# A nanobody against a Rhizophagus HMG box protein

The target is a high mobility group box domain-containing protein from Rhizophagus.

Target sequence: MMNFQPGTDEEIVVNSTYNFNLDIEILLNTSFTPRRARHIQRLHLAYHPRPPNPFILYRKDKAVGPEFVGLKTSELSRRIADMWRNESAEVKDLFHALARMAKRRYWNTYNYH

Starting nanobody, numbered sequentially along the chain: EVQLVESGGGLVQAGGSLRLFCAASGFTSSGGAVAWLRQAPGKRREWVALINYNGRETYADSVKDRFTISRDNAKNTVSLQMNSLKPEDTAIYFCARIYSPDDILWGQGTQVTVSS

Computed backbone of the complex, before any changes:
């Protein structure tokens, strides 16, 4: 049984019909990448990444879609930025909600340890 | 340490069928998109089919209506049913679990050879 925690951001995400390519949990933990996290841990550096903005989350999800396989990073980023500029208010609101949720997780993770 | 392992490849006559499987050898998140790609001799690797976390399937035009991708998130497995195989489907087939452009878990590849 799923515990639904009410809030404007969580309600926006739960009610969305957007077809994510990735598990939303991966988007909410976007500061983690296996390579980057392993590198920082190996160097014993404080891992303190900046919280993602809504476009970064949008790009991360879009970039794993089939239309971008094999593209150079610069071309991929340009095309996704164009798509973002033309996205609906509903999709932009969704990714703003996700970014706020990710920022709250970031603060909880790094402020306690 | 964690590897994807493909199976089910082999030699088949044109018009035949094969089913490829992809499984992880250890723990990995089931949360990424999963794709099958192929690489024919002398050609660049091309994607074939993708299934996103929510089960939406996308296919390359060259295999549409002949190939079917499936995933089982509970078992963390993916398969590719290939029907009506053609000689141009001959390639090494790779499964990939994709978390970002820079975070892809690859399999070793399995050879599919379609004879006329």
């Amino acid at each position: 049984m799923m515990n639904f925690q009410p809030g404007t951001d969580e309600e926006i995400v739960v009610n969305s019909t957007y077809n994510f390519n990735l598990d939303i949990e991966i988007l909410l933990n976007t500061s983690f990448t296996p390579r980057r996290a392993r590198h920082i841990q190996r160097l014993h550096l404080a891992y303190h990444p900046r919280p993602p903005n809504p476009f970064i989350l949008y790009r991360k999800d879009k970039a794993v879609g089939p239309e971008f396989v094999g593209l150079k990073t610069s071309e991929l980023s340009r095309r996704i930025a164009d798509m973002w500029r033309n996205e609906s208010a509903e999709v932009k609101d969704l990714f703003h909600a996700l970014a706020r949720m990710a920022k709250r997780r970031y603060w909880n993770t790094y402020n306690y340890h | 340490e964690v590897q994807l392992v493909e199976s089910g490849g082999g030699l088949v006559q044109a018009g035949g069928s094969l089913r490829l499987f992809c499984a992880a050898s250890g723990f990995t998140s089931s949360g990424g998109a999963v794709a099958w790609l192929r690489q024919a001799p002398g050609k660049r690797r091309e994607w074939v089919a993708l299934i996103n976390y929510n089960g939406r399937e996308t296919y390359a035009d060259s295999v549409k209506d002949r190939f079917t991708i499936s995933r089982d998130n509970a078992k963390n497995t993916v398969s590719l049913q290939m029907n009506s195989l053609k000689p141009e489907d001959t390639a090494i087939y790779f499964c990939a679990r994709i978390y970002s452009p820079d975070d892809i878990l690859w399999g070793q590849g399995t050879q599919v050879t379609v004879s006329s």

Nothing here is measured: every structure and every outcome is a computed prediction.

## The binder loops beside target D23

Should the binder take on G31S and L50V, the target is predicted to be held more weakly. In the starting design, G31 in the binder's first binding loop, CDR1, makes a backbone-to-backbone hydrogen bond with target D23, while L50 in CDR2 rests against target P66. The new design has no dependable modelled position on the target. Serine may restrict the loop, or the shorter valine may fall short of the proline, but the two effects cannot be separated.

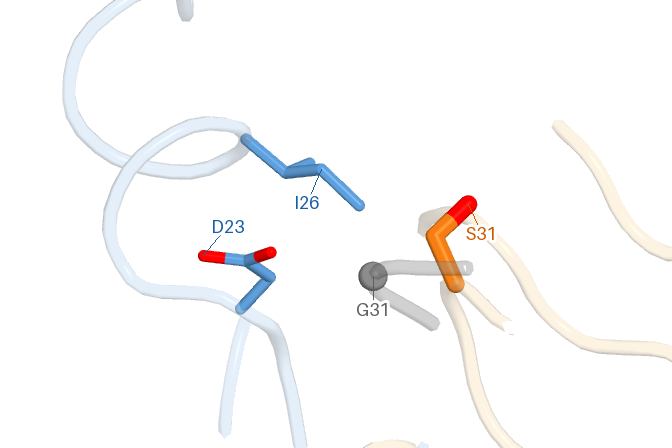
The G31S replacement beside target D23 and I26, with the old side chain in gray, the new one in orange and the target's residues in blue. Only one of the repeated predictions is pictured each time, with dashes for its possible hydrogen bonds; only those that persist from model to model count as bonds in the text.

Together, G32T and Y53W make the binder a worse predicted partner than the starting design. Binder G32 only grazes target L22 and I26. Binder Y53 does more, pairing its backbone with that of target N21 and lying against L22 and D23. Both replacements add bulk, so crowding is plausible, though the resulting complex is too uncertain to show it.

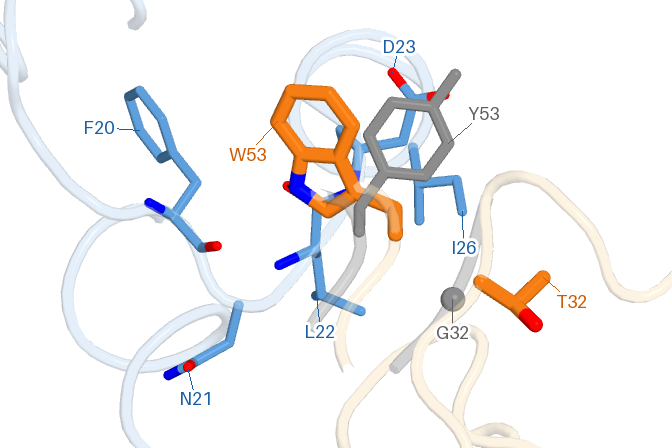
Y53W and G32T, with target F20, N21, L22, D23 and I26.

Carrying G32D and Y53M, the binder is expected to interact more weakly than the starting design does. Aspartate brings a negative charge near the target's hydrophobic L22 and I26, and methionine swaps the flat ring beside target L22 and D23 for a flexible chain. Either could be costly, and no reliable arrangement emerges to tell which.

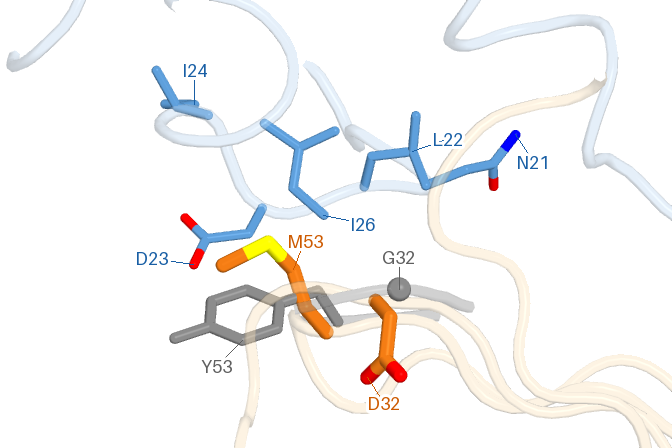
Y53M and G32D overlaid on the earlier design's pose, near target N21, L22, D23 and I26.

## Contacts with target P66 and I26

If T58P is adopted, the modelled grip on the target loosens. Binder T58, in CDR2, sits against target P66, and after the replacement the binder can no longer be placed with confidence. Proline lacks a backbone NH and restricts the shape of the chain, so it may distort this stretch of CDR2.

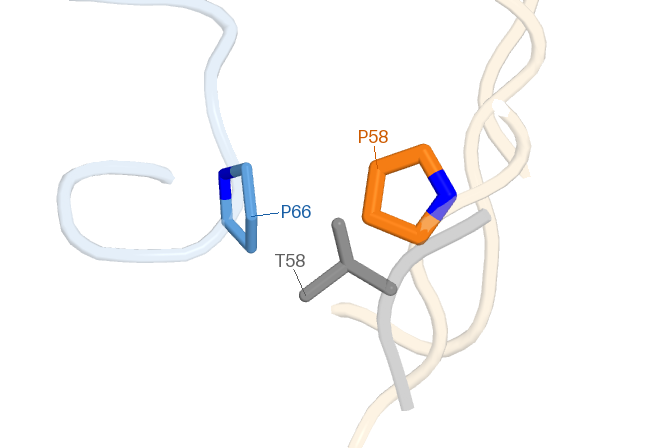
T58P next to target P66.

Y99D makes predicted binding worse than in the starting design. Binder Y99, in CDR3, leans on I26 in a target helix. The new contacts are uncertain, but the chemistry suggests a reason: a broad aromatic ring can cover an isoleucine, whereas a short, charged aspartate offers little nonpolar surface and prefers to stay in water.

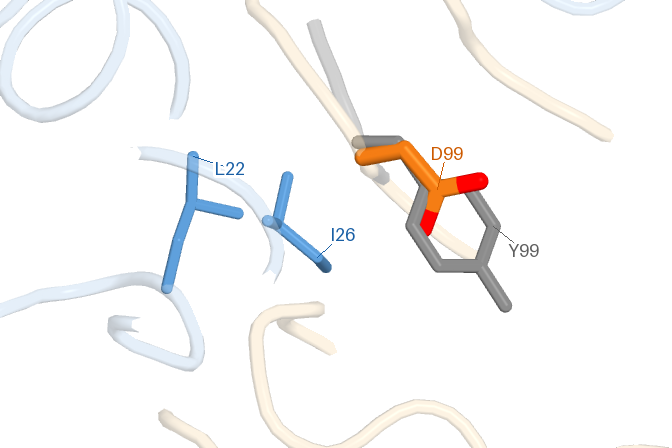
Y99D superimposed on the earlier design's pose, with target L22 and I26.

## The CDRs along target residues 19 to 26

With G31A alone, the binder forms a weaker computed interaction than the starting design, which is still the best design so far. The hydrogen bond from binder G31 to target D23 uses only backbone atoms, so alanine could in principle keep it, yet no trustworthy complex results. Glycine can adopt backbone angles that other residues find costly and fits where even a methyl group cannot. Either property may matter here.

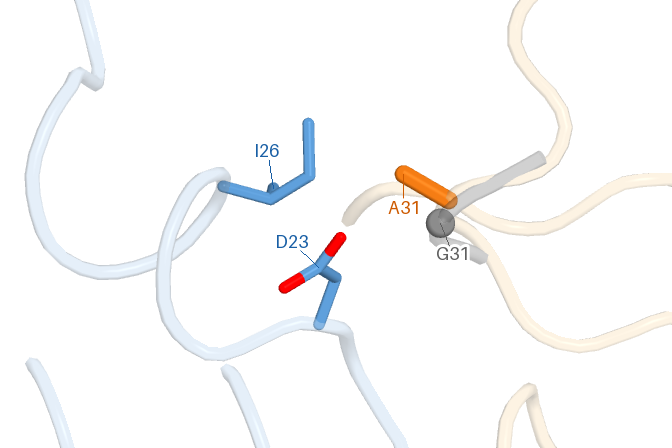
G31A beside target D23 and I26.

Should G31Y be made instead, the target is again expected to be held less tightly. It is unclear where this binder sits, or whether the bond to target D23 survives. With both a small and a large side chain losing at binder position 31, the likeliest problem is the loss of glycine itself.

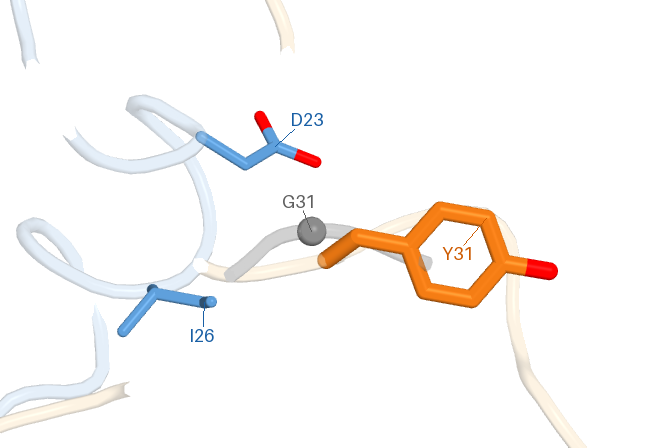
G31Y laid over the earlier design's pose, near target D23 and I26.

Pairing G31Y with D103E also makes the binder engage the target less well in the prediction. Binder D103, in CDR3, only brushes target P34, and glutamate keeps its charge on a longer arm. The new contacts cannot be read reliably, but this conservative replacement evidently does not make up for the tyrosine at position 31.

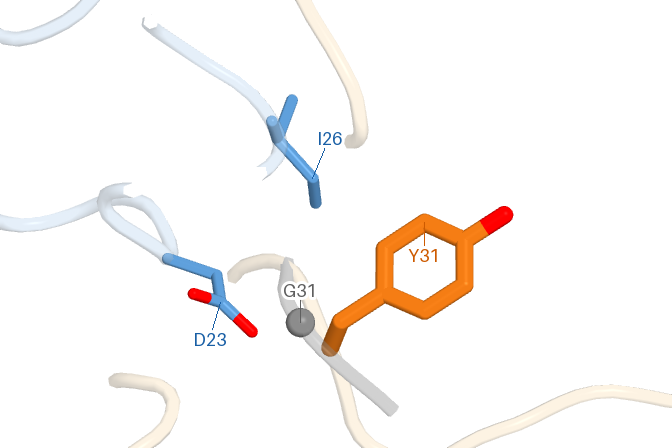
G31Y in the paired design, with target D23 and I26.

Bearing Y99Q and P101Q, the binder has a weaker predicted hold than the best design so far. Binder Y99 and P101 originally make nonpolar contacts with target I26 and A63, respectively. Polar glutamine is probably a poorer partner for both, and losing proline may also loosen CDR3. The design settles into no convincing position, and neither replacement can be singled out.

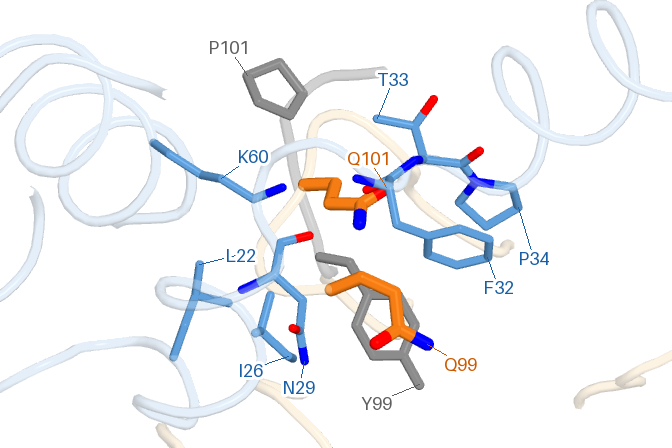
P101Q and Y99Q overlaid on the earlier design's pose, among target residues including L22, I26, F32 and K60.

If the binder adopts Y53T, its predicted affinity falls. Threonine could still offer a backbone bond to target N21, although the complex is too doubtful to say whether it does. Its short, branched side chain is unlikely to cover target L22 and D23 as tyrosine does, which suggests that the ring contributes something of its own.

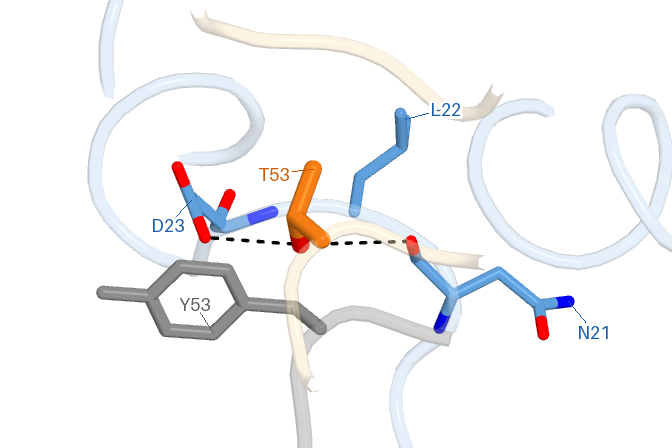
Y53T with target N21, L22 and D23.

R56E makes little difference to how well the binder is predicted to bind. Binder R56, in CDR2, rests on target N19, and glutamate keeps that contact while adding a hydrogen bond to the same residue. The neutral amide of asparagine can partner either charge, which may explain the tolerance. The extra bond brings no clear gain, so R56 stays.

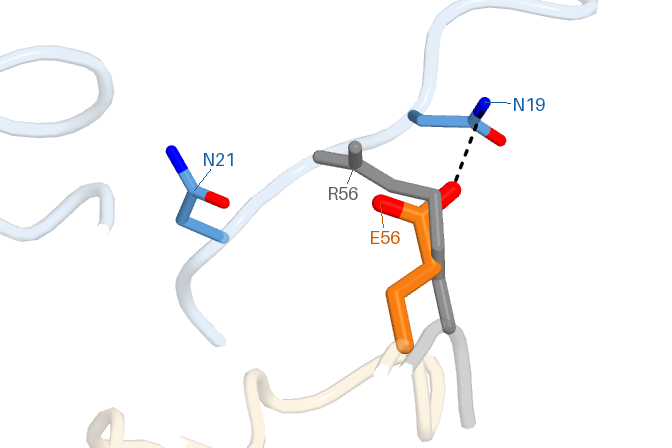
R56E near target N19 and N21.

Carrying G31S and Y53S, the binder forms a weaker modelled interaction than the best design so far. It gives up both the glycine bonded to target D23 and the ring lying along target L22 and D23, and its placement becomes uncertain. This agrees with the single replacements at both positions. The starting design remains the one to build on.

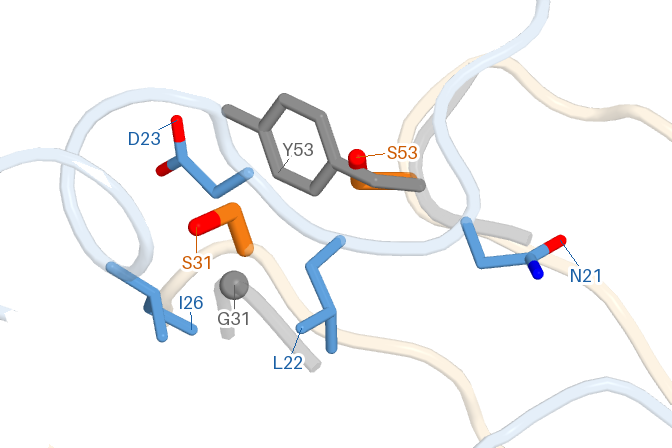
Y53S and G31S superimposed on the earlier design's pose, with target N21, L22, D23 and I26.

Should N54Q be adopted, the target is predicted to be held far more tightly. Binder N54, in CDR2, hardly reaches target F20. Glutamine lies against both N19 and F20 of the target, and hydrogen bonds to N19 and to the backbone of F20. It carries the same amide as asparagine on a chain one carbon longer, so added reach is the likely explanation. This becomes the best design so far, and Q54 is carried forward.

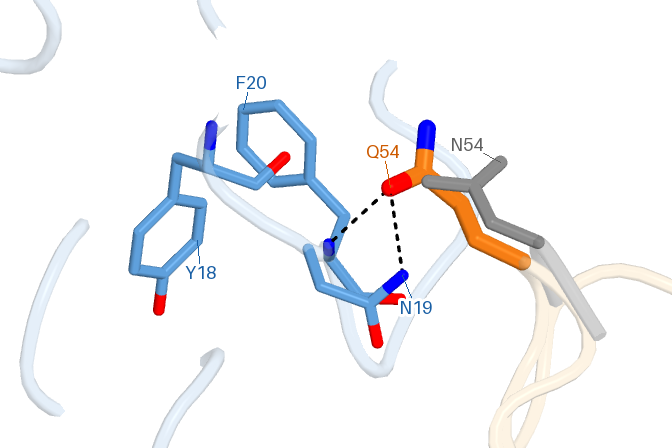
N54Q beside target Y18, N19 and F20.

## Around target V64 and P66

Adding A33V and Y53F makes the binder a better predicted partner for the target. Binder A33, in CDR1, only skims target N21, L22 and V64, whereas valine fits against N21 and V64, plausibly filling spare room between them. Binder F53 keeps tyrosine's backbone bond to target N21 and its contacts with L22 and D23, so the hydroxyl looks dispensable. The visible change is at position 33, but the gain belongs to the pair, and both replacements join the best design so far.

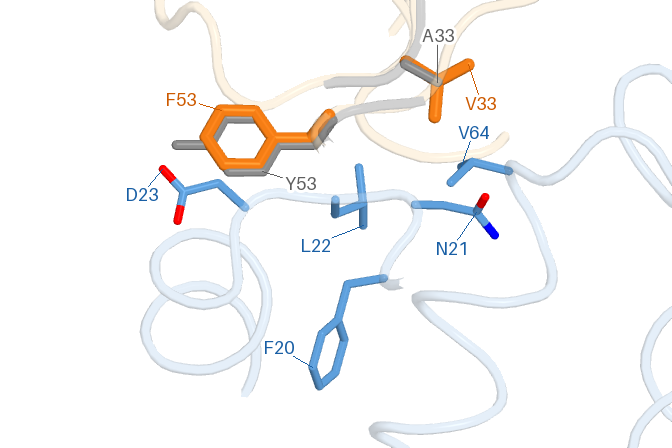
Y53F and A33V, with target F20, N21, L22, D23 and V64.

With S100V, the binder's computed interaction is far weaker than that of the best design so far. At this CDR3 position, serine and valine alike make only glancing contact with target V64, so the contacts do not explain the large loss. A branched, nonpolar side chain might disturb the loop's shape, but that is conjecture. S100 stays.

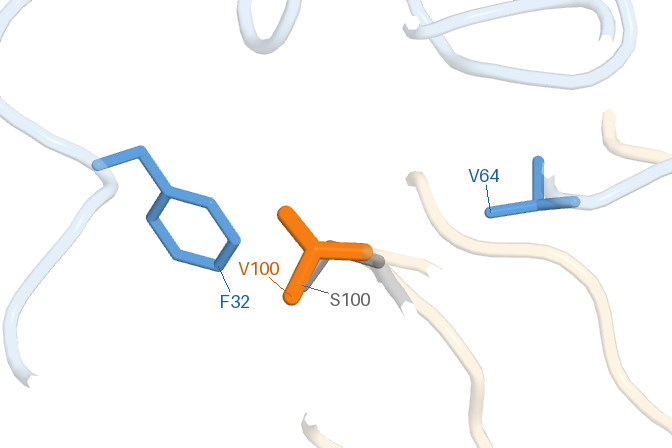
S100V near target F32 and V64.

If V33I and L50R are introduced, the target is expected to be held more loosely. Locally, little seems amiss: binder I33 still meets target N21 and V64, and binder R50 keeps leucine's contact with target P66 while adding a salt bridge to E67.

The whole binder shifts, however. Its A35 and I98 come to rest on target P66, and its W47 on target E67. Meanwhile binder G31 loses its backbone bond to target D23, and binder N52 loses both its hydrogen bond and its close fit with target N21. The gains on one patch apparently fail to repay the losses on the other. Either larger side chain could drive the shift, and neither is kept.

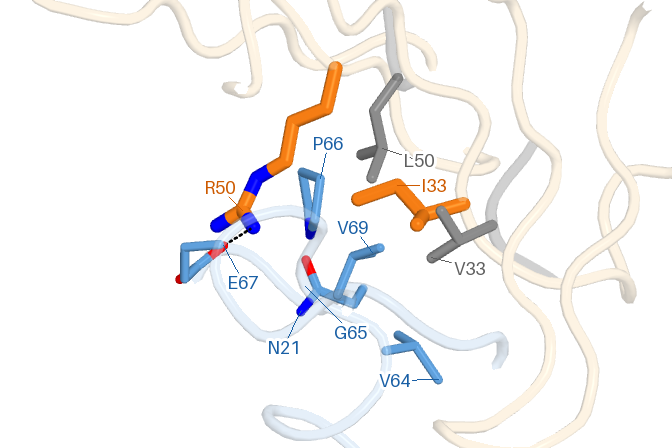
L50R and V33I among target N21, V64, P66, E67 and V69.

## Target N19 and the edges of the interface

N52G makes predicted binding far worse than in the best design so far. Binder N52, in CDR2, hydrogen bonds to target N19, N21 and the backbone of F20, and nestles against N21. Glycine retains only a faint contact with N21, and the binder's Q54 also loses its hydrogen bond to target N19. An asparagine amide can both donate and accept hydrogen bonds, and this one appears to organize the polar network along the target loop. N52 is retained.

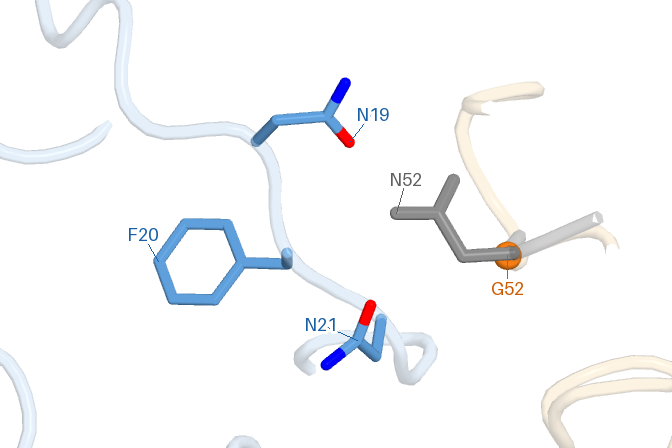
N52G with target N19, F20 and N21.

Carrying T58Y, the binder forms a stronger predicted interaction than the best design so far. Tyrosine preserves threonine's contact with target P66 and is long enough to hydrogen bond to target N19 as well. Aromatic rings sit well against proline, and linking the two target patches may account for the gain. The earlier loss with T58P therefore seems to reflect proline more than any need for threonine.

There is a trade: binder Q54 gives up its hydrogen bonds to target N19 and the F20 backbone, and binder R56 no longer rests on N19. The balance is still favorable, and Y58 is carried forward.

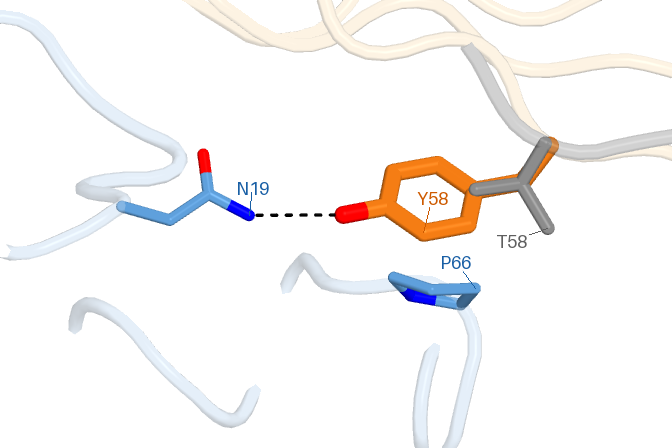
T58Y with target N19 and P66.

Should I104V be added, the target is predicted to be held about as tightly as before. Neither isoleucine nor valine at this CDR3 position makes lasting contact with the target, which fits the lack of effect. Binder R56 regains its contact with target N19, to no clear benefit, and the replacement is not kept.

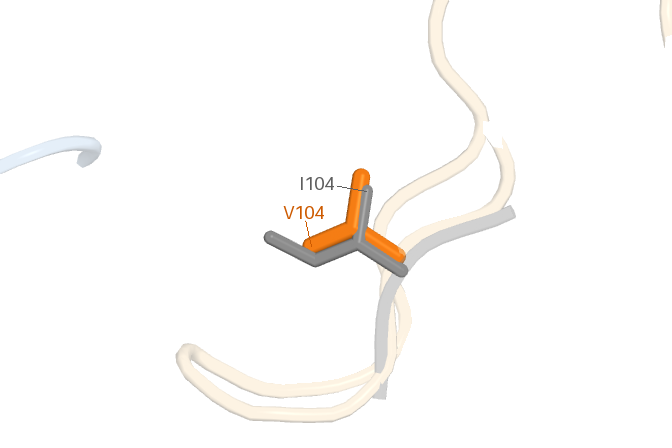
I104V, with no target residue close enough to be drawn.

## The interface as a whole

The best design overall carries A33V, Y53F, N54Q and T58Y. It is predicted to bind far better than the starting nanobody, and its interface is modelled with confidence.

Final sequence: EVQLVESGGGLVQAGGSLRLFCAASGFTSSGGVVAWLRQAPGKRREWVALINFQGREYYADSVKDRFTISRDNAKNTVSLQMNSLKPEDTAIYFCARIYSPDDILWGQGTQVTVSS

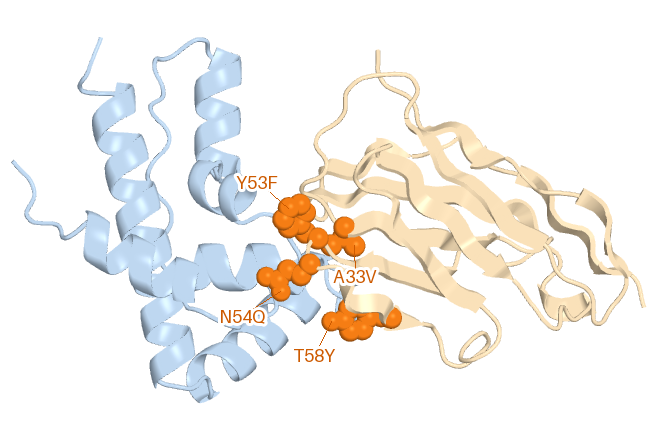
The final complex, with the target in pale blue, the binder in pale orange and the side chains that differ from the start as orange spheres.

The predictions favor a binder that holds two target patches at once: the loop from N19 to D23, and the largely nonpolar surface of A63, V64, P66 and V69.

Along the loop, they favor backbone pairing supported by amide side chains. Binder G31 pairs with target D23, and binder position 53 pairs with target N21 while laying a phenylalanine or tyrosine ring against L22 and D23. Binder position 52 is best left as asparagine, bonded to target N19 and N21. Position 54 does better as glutamine, which lies against target N19 and F20 even after its hydrogen bonds are gone.

On the nonpolar patch, they favor hydrophobic side chains that fit without displacing the binder. Valine at binder position 33, favored in combination with F53, joins I98 against target V64. Binder W47 and L50 cover target P66 and V69, and binder P101 meets target A63. Tyrosine at binder position 58 spans the two patches, while binder Y99 covers target I26 just beyond the loop.

The replacements to avoid, by these predictions, are those that add a side chain at binder position 31, remove the amide at 52 or the ring at 53, or put proline at 58, aspartate at 99 or valine at 100. Replacing G32 or L50 is also suspect, though that evidence comes only from paired replacements. Positions 56 and 104 tolerate the replacements tried. A new hydrogen bond or salt bridge is no guarantee of better predicted binding, and is best judged by what happens to the rest of the interface.